# Side-chain swaps in an antibody Fv against a helix-turn-helix protein

The target was a helix-turn-helix protein from the Rhizobium/Agrobacterium group.

Target sequence (residues unprefixed): MKASELIQAREQLDFTQAELANRLGLPLVEIQQLESGNREISTIHVLAFDMIRLQAARERKNVATLPPDLQSLVNHLGRQLYPS

Starting Fv (heavy chain H:, light chain L:, each numbered sequentially): VH: EVQLQESGPSLVKPSQTLSLTCSVTGDSLTQRGFSWIRKFPGNKLEYMGYINYFGDTNYHPSLKSRISITRDTSKNQYYLQLNSVTTEDTATYYCARQRLDYWGQGTSVTVSS VL: DIVLTQSPATLSVTPGDSVSLSCRASQSIGIDLHWYQQKSHESPRLLIKYASTLMSGIPSRFSGSGSGTDFTLSINSVETEDFGMYFCQQSAELPWTFGGGTKLEIK

This is the structural model for those sequences.
Amino acid sequence: MKASELIQAREQLDFTQAELANRLGLPLVEIQQLESGNREISTIHVLAFDMIRLQAARERKNVATLPPDLQSLVNHLGRQLYPS
Amino acid sequence: EVQLQESGPSLVKPSQTLSLTCSVTGDSLTQRGFSWIRKFPGNKLEYMGYINYFGDTNYHPSLKSRISITRDTSKNQYYLQLNSVTTEDTATYYCARQRLDYWGQGTSVTVSS
Amino acid sequence: DIVLTQSPATLSVTPGDSVSLSCRASQSIGIDLHWYQQKSHESPRLLIKYASTLMSGIPSRFSGSGSGTDFTLSINSVETEDFGMYFCQQSAELPWTFGGGTKLEIK
């Protein structure tokens, strides 16, 4: 994930940098460094951000805002919980 | 398309409460955060605060004791309440999306006896 | 609070000139600096976000640069529709703050 993609994803969720930092339990300066490219975005950041996406979709009651890969995962797990 | 429109009184007496409404169309208060900004005479802009999609608020520290931002998600409106106004609160008031990419047209408010 | 200092306060130019508007921050704000245009009797319009990202629908004669404390908005070959106020705004630290503005006017 590139720094510009993190900015775009955060803005699509309508989080300020401070709100994202609070959700991730990270210092605000770390979010700023990730978005400016001064700190490398790691796999842990990507996985944690995907969890934030799921939480936001639940809070908004709007799963259509999830990326296609996460929507597919949620649909697959949902079919396992509620088989037809 | 996103549209925001401010409404409320254009004249308020000192010590009273300024109450403004922003009506939002083309977007949803349960999906997005929204802000209030004001422009003083002399072209000085001040970010007043926001209400996020959850209903949580953040206010400019200098206004914290007298500002309230609230919303009614069923009407898709959000509100500014500024208590104990003085002539220094005379400004044009704007509503905007939290990212400040879409702004209302602004409403002029004069505080005068 | 982070203070943004814009210079010059007024810039008088002839259409066709190229200009640069300065915004300096009182502390480092990374790339969290945004530029707005406001014409008479209009609302502010976001031109550039994150120092250099041009918003959709904004003419390519506008560009932004800088990071840290020094930022520049450049207009290549000013057109008559470009005259008005220009503001910078930082989003690095609450409260978010605006610069005092630069007035771009016809010479």

All structures and outcomes here were computed rather than measured, so every statement about binding is a prediction from a modeled interface.

## Trial 1: H:F54Y

The swap H:F54Y ranked far lower than the starting design, which remained the template, the design to beat. In CDR-H2, H:Phe54 had rested against the target's Glu59. Tyrosine added only a hydroxyl, yet the variant could not be placed reliably, so contacts did not explain the drop.

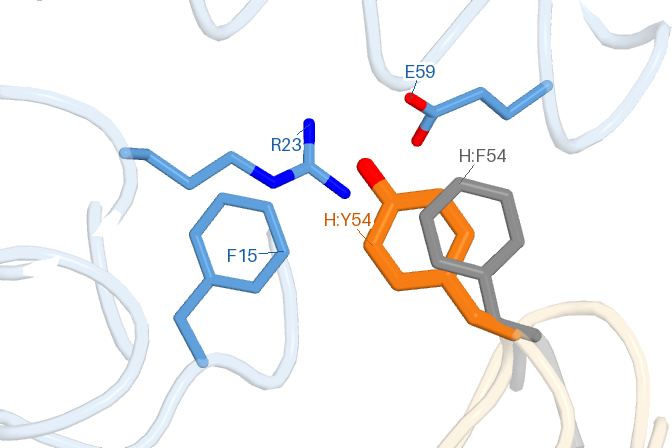
H:F54Y is laid onto the earlier pose near Phe15, Arg23 and Glu59, with the old side chain gray, the new one orange and target residues blue. Throughout, dashed lines are the polar contacts of just the one model drawn; only those that persist from model to model count as bonds in the text.

## Trial 2: L:D32N

Predicted affinity increased with L:D32N, which entered the template. In CDR-L1, L:Asp32 had hydrogen-bonded to Gln17 while sitting near the similarly negative Glu35. Asparagine, nearly the same shape but neutral, kept the bond and probably helped by removing the repulsion.

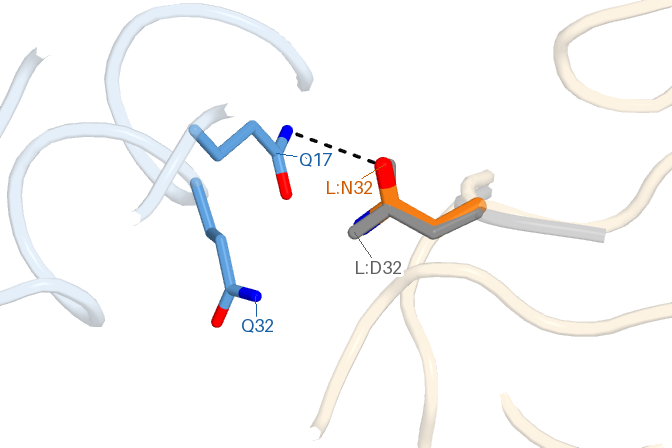
L:D32N is shown with target Gln17 and Gln32.

## Trial 3: H:Y53H

H:Y53H badly underperformed the template in silico and was dropped. H:Tyr53 of CDR-H2 had packed against Phe15 and Arg60 and hydrogen-bonded to Arg23 and Glu59. Histidine gave no dependable binding geometry, perhaps because its smaller ring could not span those partners.

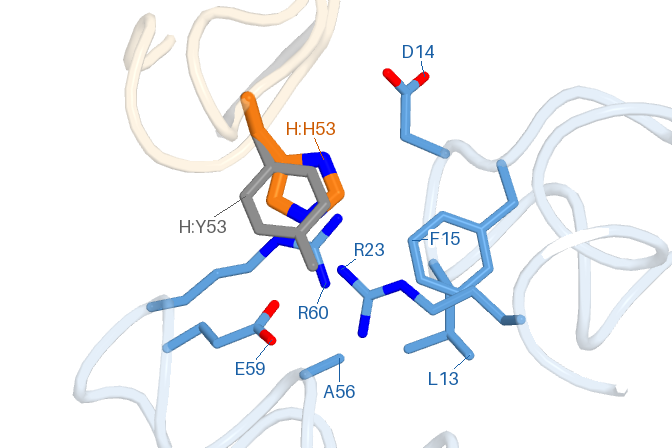
H:Y53H is overlaid on the earlier pose among target Phe15, Arg23, Glu59 and Arg60.

## Trial 4: L:W96Q

With L:W96Q, predicted affinity decreased sharply, so tryptophan stayed. L:Trp96 of CDR-L3 had lain against Thr16, whereas the glutamine variant's placement was uncertain. A flexible, polar side chain was probably a poor substitute for a broad, rigid ring.

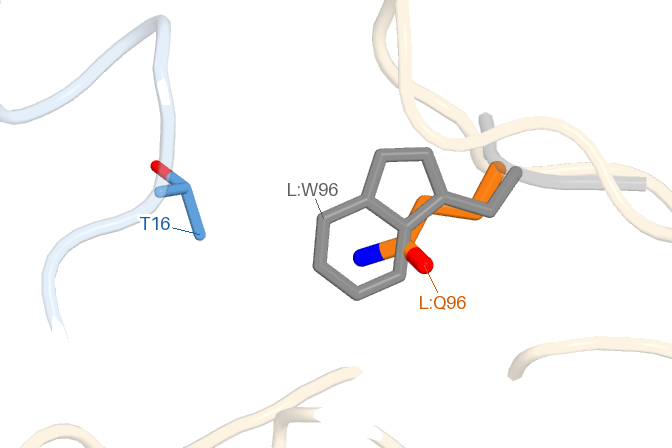
L:W96Q appears beside target Thr16.

## Trial 5: H:Q31L

The H:Q31L variant ranked lower and was set aside. In CDR-H1, H:Gln31 had packed against Arg60 and Asn62 and hydrogen-bonded to both. Leucine's side chain cannot form such bonds, which may be why no trustworthy pose emerged.

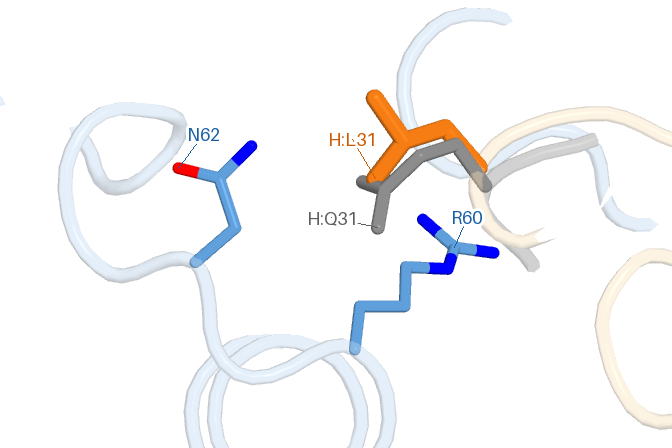
H:Q31L is drawn with target Arg60 and Asn62.

## Trial 6: L:G30L

L:G30L outperformed the template in silico and was carried forward. L:Gly30 had made no lasting contact, but leucine reached Gln32 and Ser36, and neighboring L:Ile31 also settled against Ser36. The gain plausibly came from burying more surface, since even polar residues offer carbon atoms to pack against.

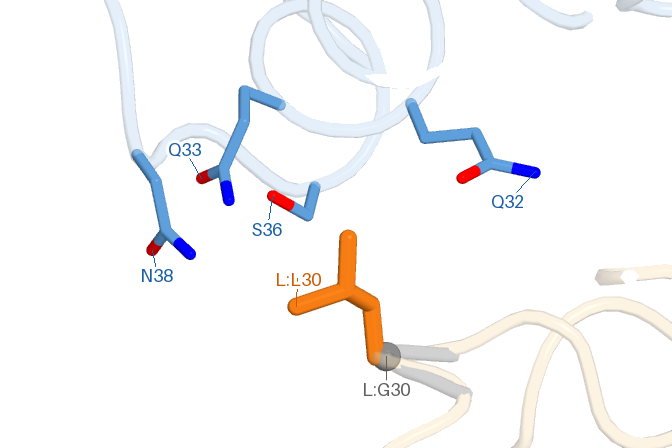
L:G30L is shown near target Gln32, Gln33, Ser36 and Asn38.

## Trial 7: L:L30P

Predicted affinity decreased with L:L30P, and the template kept leucine. Proline only grazed Gln32 and Ser36, where leucine had packed. Its compact ring probably lacked the reach, and may also have constrained the loop's backbone.

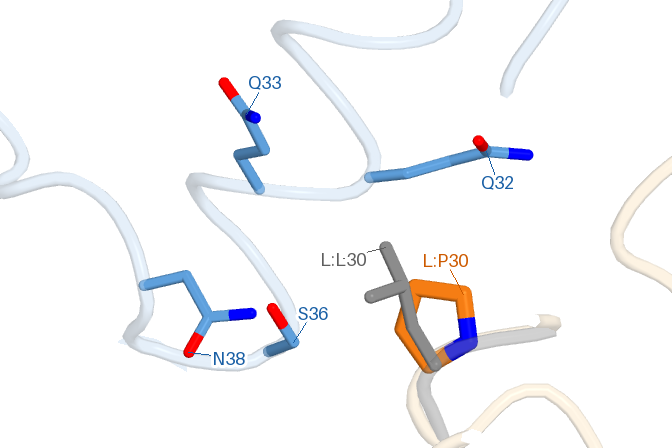
L:L30P appears with target Gln32, Gln33, Ser36 and Asn38.

## Trial 8: H:F54Y

On a template now carrying L:D32N and L:G30L, H:F54Y ranked higher and was adopted. H:Phe54 had packed against Arg23 and Glu59, while tyrosine merely brushed Glu19 and Arg23. H:Tyr53 gained packing against Glu59, although H:Arg32 came near the similarly positive Arg60.

These mixed changes did not clearly explain the gain. The contrast with trial 1 suggested that a swap's result can depend on the rest of the design.

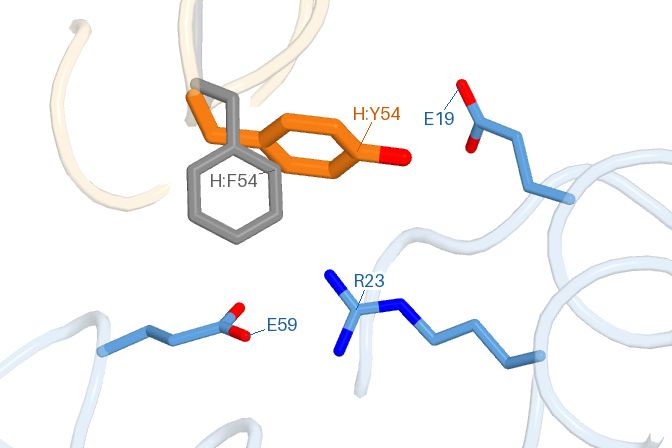
H:F54Y is drawn beside target Glu19, Arg23 and Glu59.

## Trial 9: H:Y54G

H:Y54G left predicted affinity about the same, so tyrosine stayed. Glycine gave up the faint contacts with Glu19 and Arg23, and H:Tyr53 lost its packing against Glu59. Apparently neither that packing nor a ring at H:54 was essential in this template.

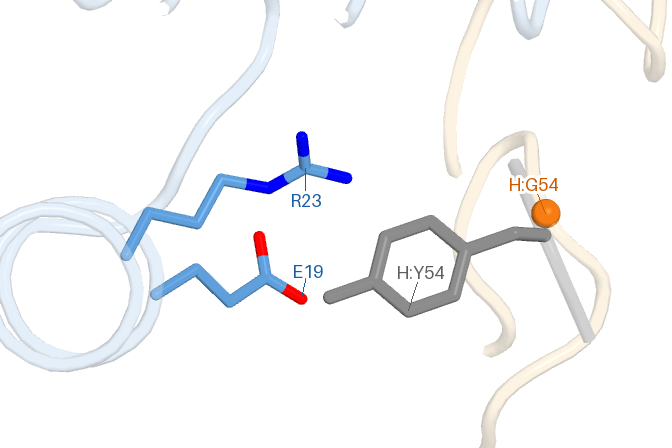
H:Y54G is shown with target Glu19 and Arg23.

## Trial 10: H:Y50E

The swap H:Y50E underperformed in silico and was discarded. H:Tyr50 of CDR-H2 had packed against Thr16 and Glu19 and hydrogen-bonded to the latter, but glutamate only skimmed Thr16. Among other shifts, H:Gln98 lost its bond to the Asp14 backbone and L:Leu30 gained contact with Gln33. A shorter, negative side chain was probably ill suited to partnering the acidic Glu19.

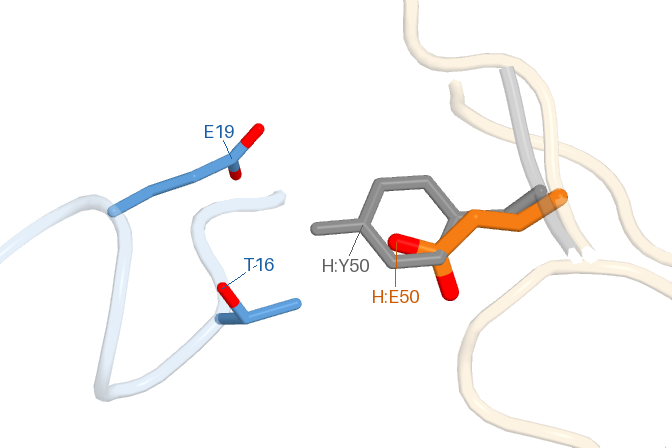
H:Y50E appears next to target Thr16 and Glu19.

## Trial 11: L:I31M

L:I31M ranked lower, leaving the template unchanged. L:Ile31 had sat against Ser36, which methionine hardly touched. The stiffer, branched isoleucine may have held that contact better than a flexible chain could.

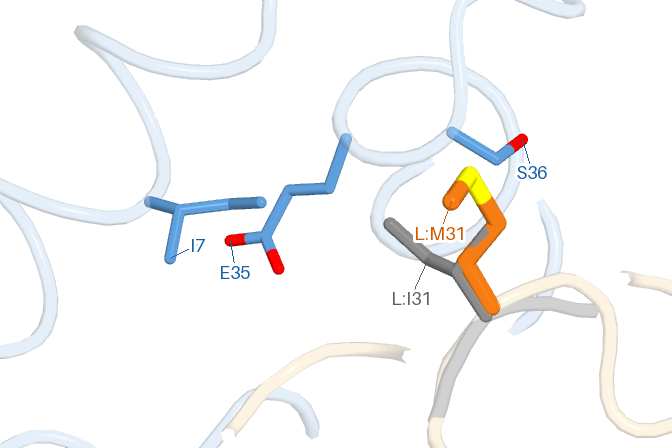
L:I31M is drawn with target Ile7, Glu35 and Ser36.

## Trial 12: H:Y53W

H:Y53W increased predicted affinity and joined the template. H:Tyr53 had packed against Phe15, Glu59 and Arg60 and hydrogen-bonded to Glu59. Tryptophan kept that packing, extended it to Asp14 and Ala56, and bonded to the Leu13 backbone instead. Its larger ring, with an NH donor, seemed to fill the site more fully.

Elsewhere, H:Tyr54 met Phe15 and H:Arg99 gained a salt bridge with Asp14, while H:Gln98 lost its bond to the Asp14 backbone.

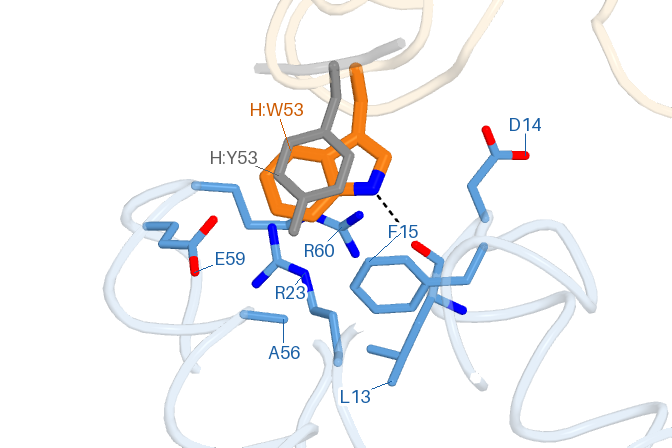
H:Y53W is shown among target Leu13, Asp14, Phe15, Ala56, Glu59 and Arg60.

## Trial 13: L:I31Y

With L:I31Y, the design underperformed in silico, and isoleucine was retained. Tyrosine packed against Ser36 just as isoleucine had, so the contacts left the loss unexplained. Together with the methionine result, it hinted at a preference for a compact, branched residue.

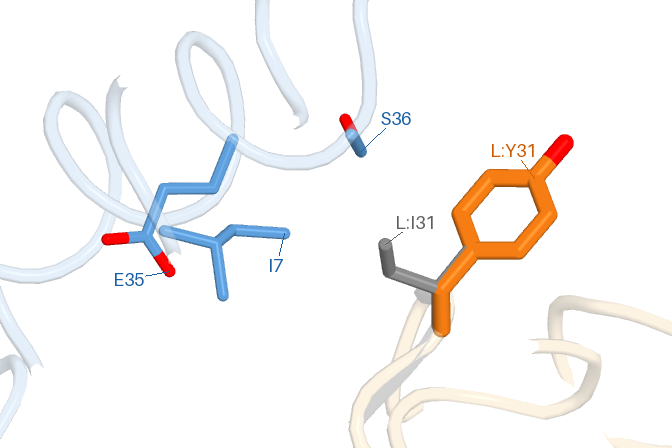
L:I31Y appears near target Ile7, Glu35 and Ser36.

## Trial 14: L:M55E

L:M55E ranked about level with the template and was not kept. Neither methionine nor glutamate at this CDR-L2 position engaged the target consistently, which probably explained why the added charge mattered little.

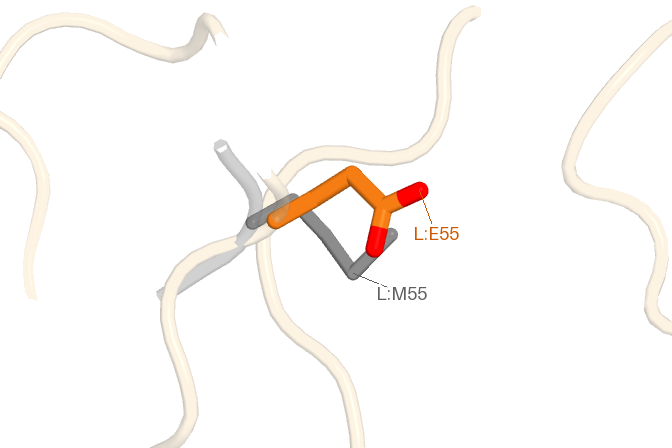
L:M55E is shown with no target residue close enough to draw.

## Trial 15: H:R99N

Predicted affinity decreased after H:R99N, so arginine remained. From CDR-H3, H:Arg99 had packed against Glu11, hydrogen-bonded to its backbone and formed a salt bridge with Asp14. Asparagine held none of these contacts, presumably lacking both the length and the positive charge for this acidic patch.

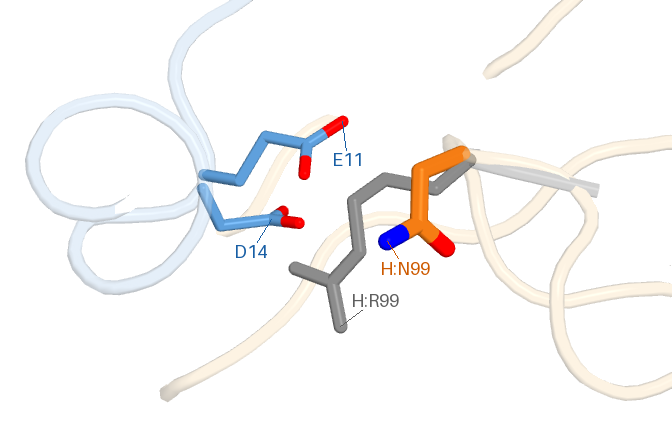
H:R99N is drawn beside target Glu11 and Asp14.

## Trial 16: H:R32M

The H:R32M variant roughly matched the template in silico and was not adopted. Both arginine and methionine rested against Asp14, suggesting that this CDR-H1 position contributed through packing more than charge.

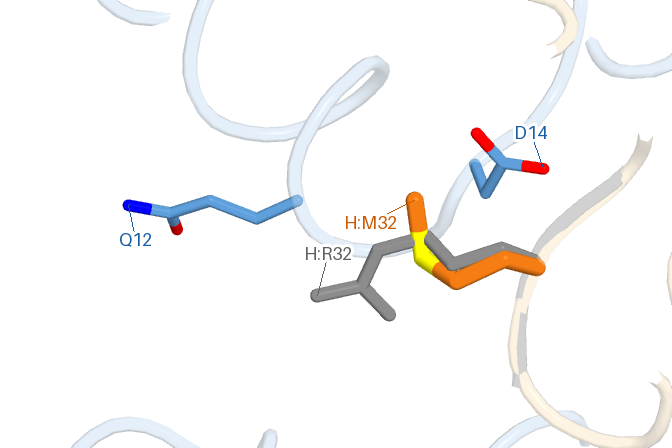
H:R32M appears with target Gln12 and Asp14.

## The resulting design

The best design came from trial 12 and combined L:D32N, L:G30L, H:F54Y and H:Y53W. It ranked far higher than the start, and its interface was modeled with confidence.

Final sequence: VH: EVQLQESGPSLVKPSQTLSLTCSVTGDSLTQRGFSWIRKFPGNKLEYMGYINWYGDTNYHPSLKSRISITRDTSKNQYYLQLNSVTTEDTATYYCARQRLDYWGQGTSVTVSS VL: DIVLTQSPATLSVTPGDSVSLSCRASQSILINLHWYQQKSHESPRLLIKYASTLMSGIPSRFSGSGSGTDFTLSINSVETEDFGMYFCQQSAELPWTFGGGTKLEIK

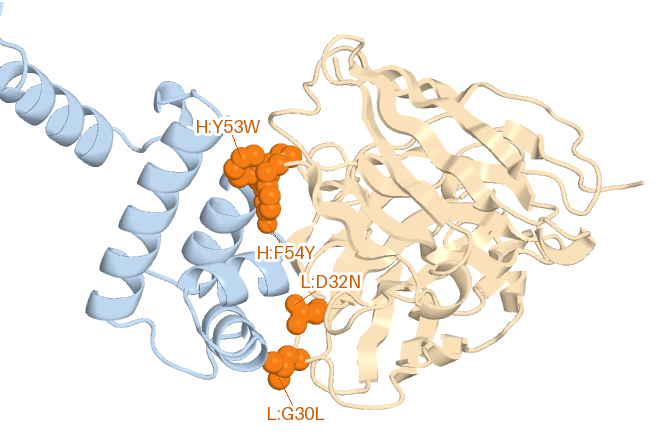
The whole final complex shows the target in pale blue and the binder in pale orange, with side chains that differ from the start as orange spheres.

## What this target wants from a binder

On the heavy chain, the predictions favored a large aromatic at H:53 against Phe15 and Arg60, with tryptophan the best of those tried. They also favored tyrosine at H:50 to bond with Glu19, glutamine at H:31 for Arg60 and Asn62, and a long, positive arginine at H:99 for Glu11 and Asp14.

On the light chain, they favored a neutral amide at L:32, branched hydrophobic residues at L:30 and L:31 beside Ser36, and tryptophan at L:96 against Thr16. L:Lys49 and L:Tyr50 engaged Glu11 in both the starting and final models but were never varied.

H:32 and L:55 each tolerated the one swap tried, and H:54 tolerated glycine, although tyrosine's effect there depended on the template. The predictions argued against negative charge near Glu19 or Glu35, smaller side chains at the aromatic contacts H:50, H:53 and L:96, proline at L:30, and giving up the polar bonds of H:31 and H:99.